The target is a DUF4352 domain-containing protein from Georgenia.

Target sequence: MDETADFGTGLTVSLTEIVPVQGVARAPGEIAGPALAVTVEATNSSAGALSLDGVTVFVSYGQDRTPATDFEQGSAPLRGDLAAGSSATGTYVFAVPEDRRDDVRVEISYTGAAPTVAFGGSVD

Starting nanobody, numbered sequentially along the chain: QVQLVETGGGSVQAGDSLTLSCAASERIENLIYMGWYRQVPGKEREPVAALWIRGDSTNYADSVEGRFTISRDNAKNTMYLRMSSLKPEDTAVYYCAALARSRRRGLTLYWGQGTQVTVSS

Backbone model:
């Protein structure tokens, strides 16, 4: 079940899809390997433009909540201004081992506010 | 860039306590995550304790739950790992880690240099 992060500004961000992909290392410090592609949709229901630059999507896995690092290749994060009444899609790719997907957590925050859990559970 | 420096490692006997410190070069409030990992020679580095800053929550590996406590002091820009009831199997190099947003909207995990903890029978 997809959950929606509502930040009280007229901006909402919903998780729409999580799918397995192969992470491709292109940026320094990335290690190729199993990954999850996370797709979100931001909707601006306010009367004015809102910046998406403050949106942060992050992933943890396991009961110890190990942080997932991300991949630049394949990602298209939310950014820039979102006009009033408009929606935009963002894609994020996170390193998550195939055998650690029984307890995956996706969280979304805006401008440093407390995050909202957009997904918690098994992926596969 | 986030720089992390661990201190407080050493040699102790089983049943003793130690507290590790991790000084961060950036304000802890601005990080997403800080945590402790450990590595035994010949094995992969494994997570021990997690501190999720924005949600103000803590999590532990099963092997240390109830014995280790992660905490922070924002005024000192320092994270701690209080380890009690230490066992020989806790012997490892302990690393501090922090997750922060990079300039290109990516998330980067930064590491300290590590501090040795040795627990004798």
């Amino acid at each position: 079940m997809d959950e929606t992060a509502d930040f009280g500004t007229g901006l909402t961000v919903s998780l729409t899809e999580i799918v397995p992909v192969q992470g491709v290392a292109r940026a320094p410090g990335e290690i190729a390997g199993p990954a999850l592609a996370v797709t979100v949709e931001a909707t601006n229901s306010s009367a004015g433009a809102l910046s998406l630059d403050g949106v942060t999507v992050f992933v943890s896995y396991g009961q110890d909540r190990t942080p997932a690092t991300d991949f630049e290749q394949g990602s298209a994060p939310l950014r820039g201004d979102l006009a009033a009444g408009s929606s935009a899609t963002g894609t994020y790719v996170f390193a998550v081992p195939e055998d650690r997907r029984d307890d995956v957590r996706v969280e979304i925050s805006y401008t440093g506010a407390a995050p909202t859990v957009a997904f918690g559970g098994s992926v596969d | 860039q986030v720089q992390l420096v661990e201190t407080g490692g050493g040699s102790v006997q089983a049943g003793d306590s130690l507290t590790l410190s991790c000084a961060a070069s950036e304000r802890i409030e601005n990080l997403i995550y800080m945590g402790w990992y450990r590595q035994v020679p010949g094995k992969e580095r494994e997570p021990v304790a997690a501190l999720w800053i924005r949600g103000d929550s803590t999590n532990y590996a099963d092997s240390v739950e109830g014995r280790f406590t992660i905490s922070r002091d924002n005024a000192k820009n320092t994270m701690y790992l209080r380890m009690s009831s230490l066992k020989p199997e806790d012997t490892a190099v302990y690393y501090c880690a922090a997750l922060a947003r990079s300039r290109r909207r990516g998330l980067t995990l930064y590491w300290g240099q590590g501090t040795q903890v040795t627990v004798s029978s």

All structures and binding effects here are computed, and only experiments could confirm them.

## Arg54Ile

Arg54, in the binder's CDR2, hydrogen-bonds to target Thr56 and Ser109 and rests against Pro115. Is the Arg54Ile variant worth pursuing?

Yes, it is predicted to bind better, and it becomes the working design. Ile54 gives up the hydrogen bonds, keeps target Pro115 and adds Phe58. A compact hydrocarbon probably suits these two nonpolar rings better than a long, charged side chain.

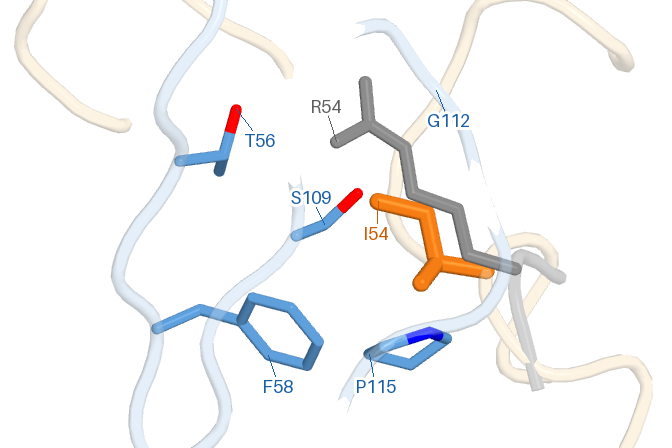
Arg54Ile near target Thr56, Phe58, Ser109 and Pro115, with the old side chain gray, the new one orange and the target blue. Here and below, any dashes link polar atoms that lie close in one sampled model; only those that persist from model to model count as bonds in the text.

## Tyr33Phe

Tyr33, in CDR1, lies against target Pro67. Should Tyr33Phe be considered a gain-of-binding variant?

No, predicted binding falls sharply. Phe33 still meets Pro67, but binder Asn59 loses its packing with target Asp64, and binder Leu109 with target Thr69. The missing hydroxyl may matter, though the contacts do not show how.

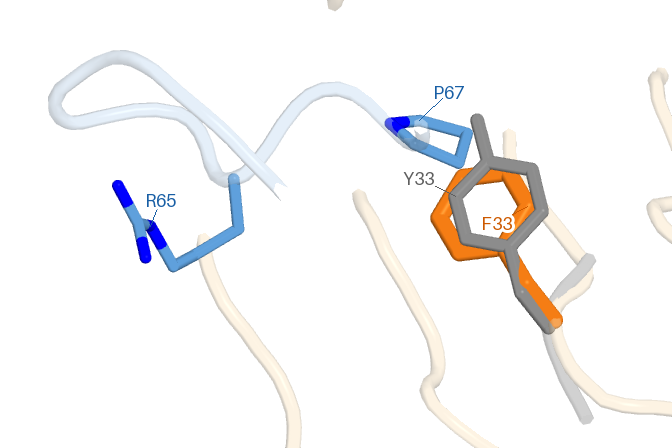
Tyr33Phe beside target Arg65 and Pro67.

## Ile54Asp

Binder Ile54 sits against target Phe58 and Pro115. Should we expect Ile54Asp to bind worse than the working design?

Yes, far worse, and no reliable bound arrangement emerges. Aspartate would likely shed water beside these rings without finding a partner for its charge.

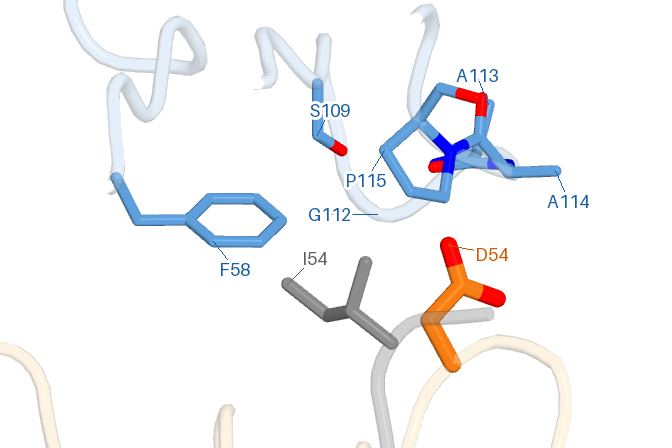
Ile54Asp laid onto the earlier design's pose, near target Phe58, Ser109 and Pro115.

## Leu99Gly

Leu99, in CDR3, only grazes target Pro67. What happens to binding when the binder carries Leu99Gly?

Predicted binding improves, and the mutation joins Arg54Ile in the working design. Gly99 makes no consistent target contact, but other residues adjust. Binder Ser102 gains a hydrogen bond to target Asp70, while binder Pro47 and Arg101 gain packing with target Thr66 and Thr56, respectively. The losses include binder Arg104's salt bridge to target Glu72. Removing the side chain may let CDR3 settle more comfortably.

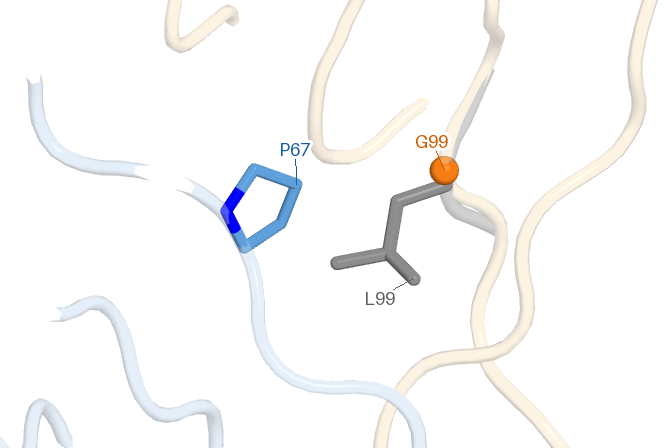
Leu99Gly near target Pro67.

## Leu107Met

Leu107, in CDR3, nestles against target Phe58, Pro67 and Thr69, and its backbone hydrogen-bonds to that of Asp70. Where does Leu107Met land relative to the working design?

About level in predicted binding, so leucine stays. Met107 keeps target Phe58, Pro67 and the backbone pairing. It loses Thr69, which instead forms hydrogen bonds with binder Thr108 and Leu109. Methionine apparently supplies enough nonpolar bulk to do the same job.

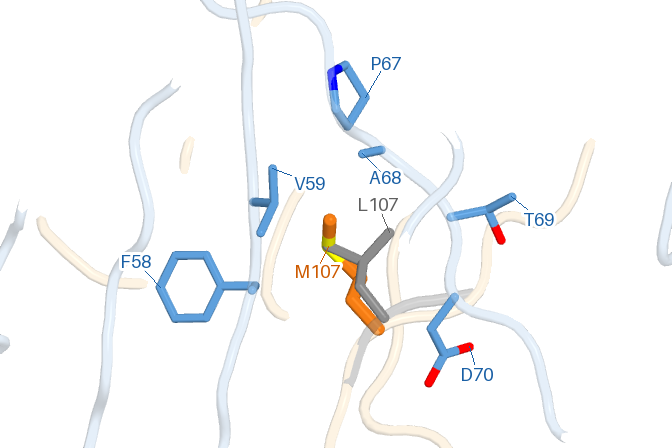
Leu107Met among target Phe58, Pro67, Thr69 and Asp70.

## Leu109Arg

Leu109, also in CDR3, covers target Pro67 and Thr69. After Leu109Arg, does binding go down?

Yes, the prediction drops steeply, with no convincing complex. Leucine fits the proline ring and threonine methyl, whereas arginine is probably too long and polar for them.

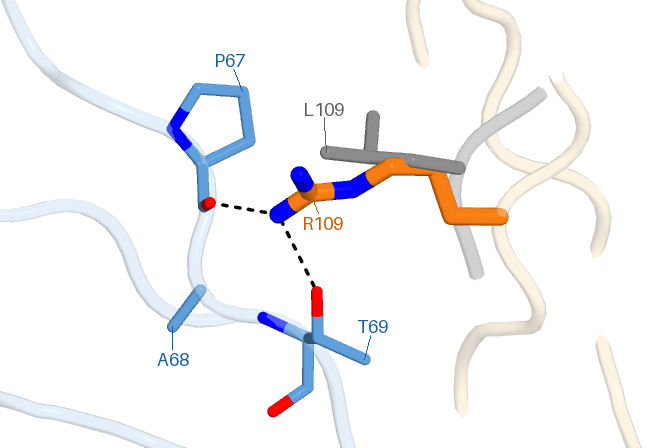
Leu109Arg near target Pro67, Ala68 and Thr69.

## Gly106His

Gly106, in CDR3, brushes target Thr56, Val57, Asp70 and Phe94. Is Gly106His worth pursuing?

No, it is predicted to bind far worse. His106 does contact target Thr56, Val57 and Tyr92, and hydrogen-bonds to the Val57 backbone. However, target Asp70 loses its hydrogen bond with binder Ser102 and its salt bridge with binder Arg104. Making room for a side chain seems to disturb the loop at a cost the new contacts cannot repay.

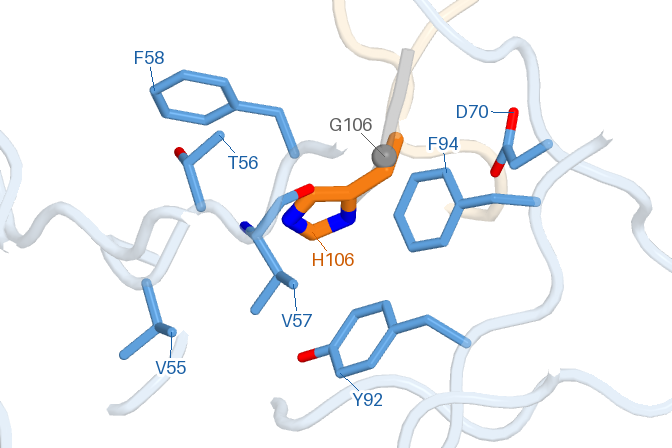
Gly106His among target Thr56, Val57, Asp70, Tyr92 and Phe94.

## Leu109Tyr

Return to binder Leu109, lying across target Pro67 and Thr69. Does Leu109Tyr count as a gain-of-binding variant?

No, the computed loss is large, and the binder finds no dependable placement. Aromatic rings often pack well against proline, but tyrosine and arginine together suggest this site has little room for anything larger than leucine.

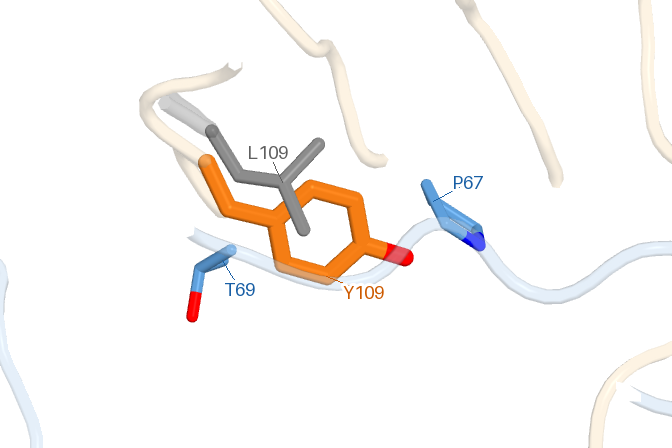
Leu109Tyr beside target Pro67 and Thr69.

## Arg105Tyr

Arg105, in CDR3, hydrogen-bonds to the backbone of target Asp53, pairs its own backbone with Val57 and touches Pro77. Should Arg105Tyr bind worse than the working design?

Yes, much worse by prediction. Tyr105 keeps target Pro77 and reaches Asp70, Ser75, Tyr92 and Phe94, with hydrogen bonds to the Phe71 and Val93 backbones. The bonds to Asp53 and Val57 vanish, as does binder Ile32's contact with target Phe58. The original bonds probably hold the loop in register, which extra packing does not replace.

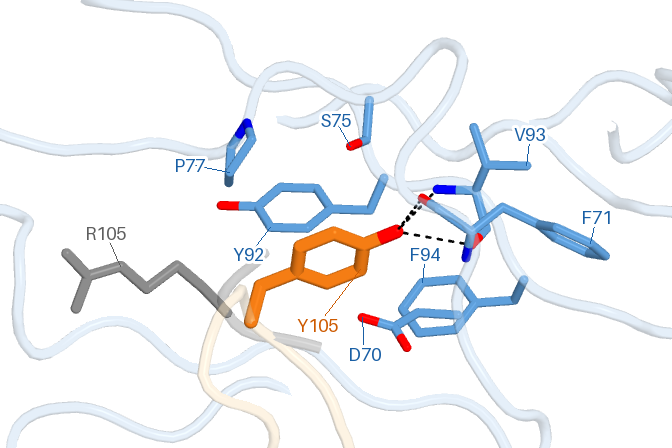
Arg105Tyr among target Asp70, Phe71, Ser75, Pro77, Tyr92 and Phe94.

## Ser102Glu

Ser102, in CDR3, hydrogen-bonds to target Asp70. What happens to binding with Ser102Glu?

Modelled binding deteriorates badly. Glu102 holds no lasting target contact, and although binder Arg105 and Gly106 pick up interactions with Asp70, binder Ile32 loses target Phe58. Replacing a small hydrogen-bond donor with an acid likely sets two negative charges against each other.

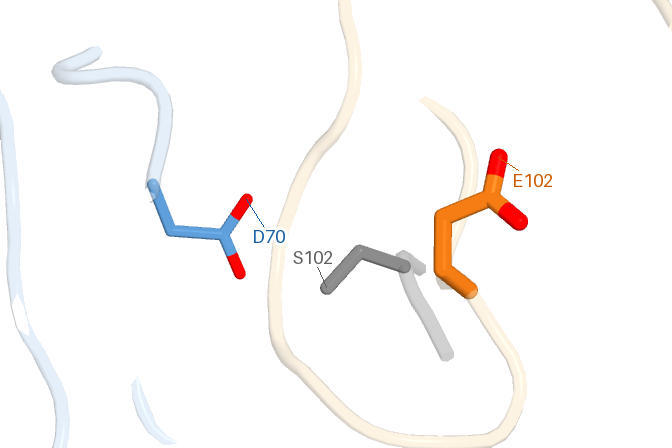
Ser102Glu near target Asp70.

## Gly106Arg

Binder Gly106 lies lightly against target Thr56, Val57, Asp70 and Phe94. Where does Gly106Arg land relative to the working design?

Far below it in predicted binding. Arg106 forms salt bridges with target Glu30 and Asp70, yet Asp70 loses its hydrogen bond with binder Ser102 and its packing with binder Arg104. Histidine caused the same losses, which suggests the loop needs glycine's small size or backbone freedom.

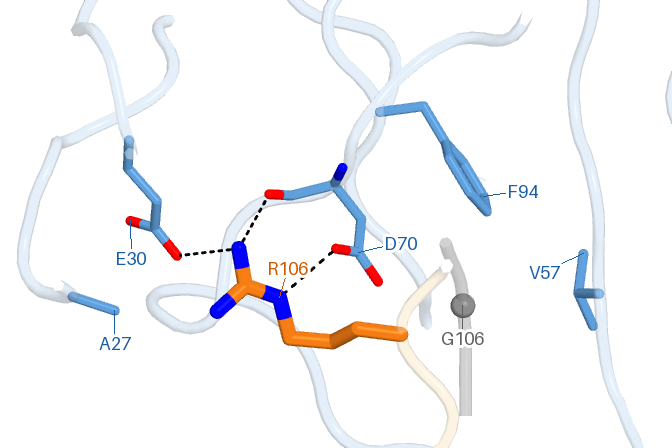
Gly106Arg among target Glu30, Val57, Asp70 and Phe94.

## Leu107Ala

Binder Leu107 spans target Phe58, Pro67 and Thr69 while pairing with the Asp70 backbone. Does binding go down after Leu107Ala?

Yes, predicted binding falls a long way, and no trustworthy pose appears. A lone methyl group probably leaves empty the space that leucine and methionine both fill.

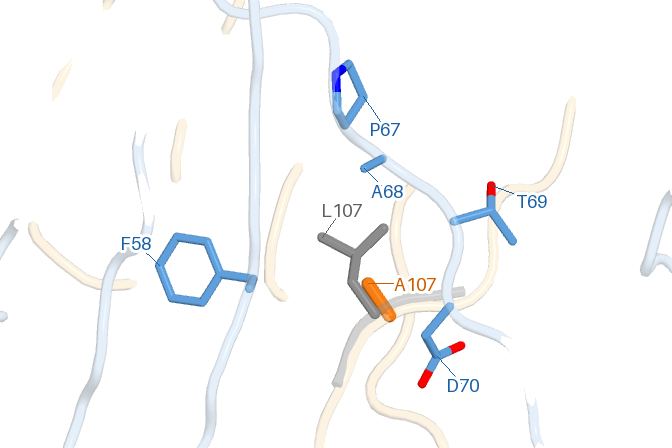
Leu107Ala near target Phe58, Pro67, Thr69 and Asp70.

## Tyr33Trp

Back in CDR1, Tyr33 leans on target Pro67. Is Tyr33Trp worth pursuing?

No, its computed binding is far weaker. Trp33 retains Pro67, and binder Arg104 gains a salt bridge to target Glu30, but binder Pro47 and Arg105 lose target Thr66 and Pro77, respectively. The larger ring may nudge the binder out of position.

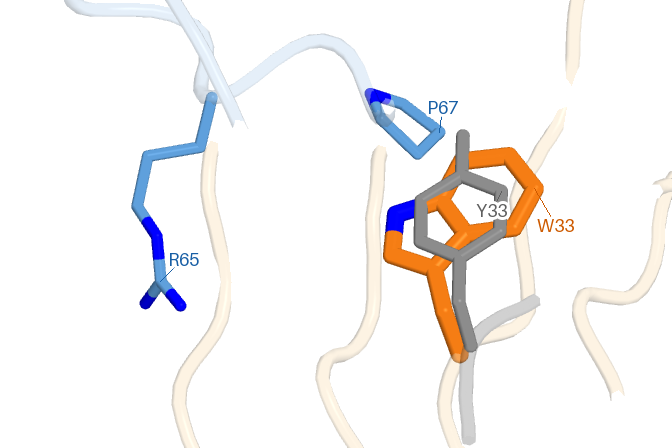
Tyr33Trp beside target Arg65 and Pro67.

## Tyr33His

Take the same binder residue, Tyr33, and its contact with target Pro67. Should Tyr33His be considered a gain-of-binding variant?

No, the predicted effect is about neutral, and tyrosine is retained. His33 keeps Pro67, while small changes elsewhere include the loss of binder Ser57's hydrogen bond to target Arg65. All four rings touch the proline, so that contact cannot explain their differences. Perhaps the site favors a single ring with a polar group, since phenylalanine lacks the polarity and tryptophan is bulkier.

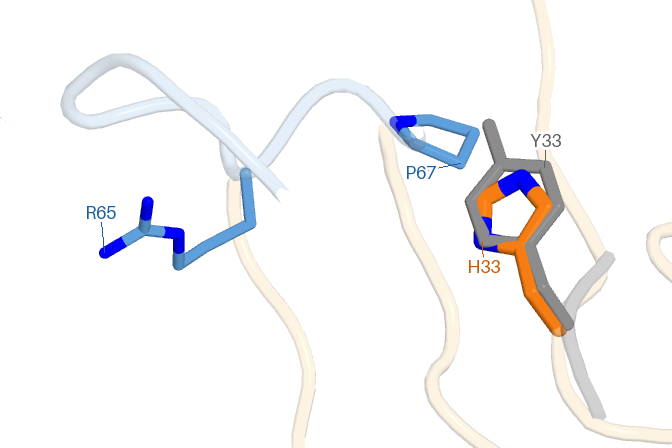
Tyr33His beside target Arg65 and Pro67.

## Arg101His

Arg101, in CDR3, hydrogen-bonds to the backbones of target Asp53 and Val55, and both packs and hydrogen-bonds with Thr56. Should Arg101His bind worse than the working design?

Yes, it is predicted to bind worse. His101 keeps only the packing with Thr56, and binder Trp52 and Leu107 lose target Phe58. Histidine probably lacks the reach and the multiple donors needed to bridge those backbone carbonyls.

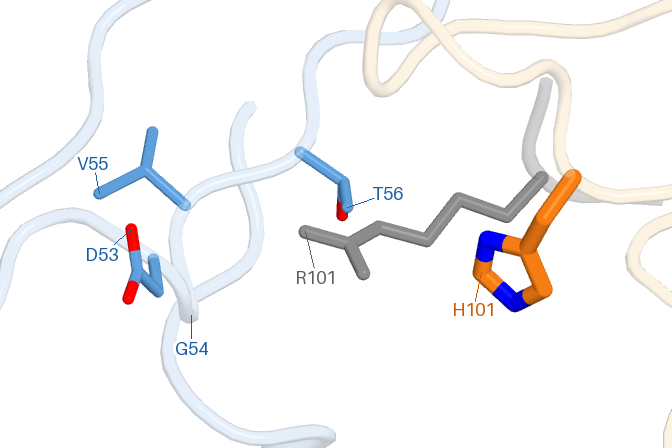
Arg101His near target Asp53, Gly54, Val55 and Thr56.

## What the target favors

The best design carries Arg54Ile and Leu99Gly and is predicted to bind far better than the starting nanobody, with a confidently modelled interface.

Final sequence: QVQLVETGGGSVQAGDSLTLSCAASERIENLIYMGWYRQVPGKEREPVAALWIIGDSTNYADSVEGRFTISRDNAKNTMYLRMSSLKPEDTAVYYCAAGARSRRRGLTLYWGQGTQVTVSS

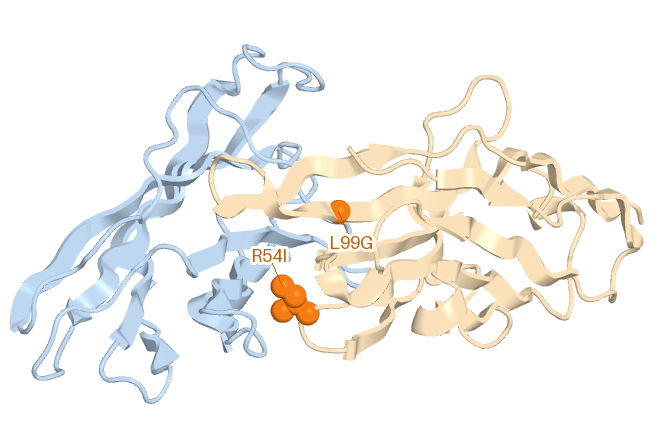
The final complex, with the target pale blue, the binder pale orange and the side chains that differ from the start shown as orange spheres.

The predictions favor nonpolar cover for target Phe58, Pro67, Thr69 and Pro115. On the binder, that means isoleucine at 54, leucine or methionine at 107 and leucine at 109, with tyrosine or histidine at 33. Binder Ile32 and Trp52 also cover Phe58, though neither was varied.

For polar contacts, they favor binder Arg101 and Arg105 bonding to the target backbone around Asp53 to Val57, and binder Ser102 and Arg104 engaging target Asp70. Glycine at binder positions 99 and 106 appears to help CDR3 fit.

The predictions weigh against acids at binder positions 54 and 102, phenylalanine or tryptophan at 33, a tiny side chain at 107, larger ones at 106 and 109, and rings in place of Arg101 or Arg105. Above all, they discourage adding contacts at the expense of those that already position the loop.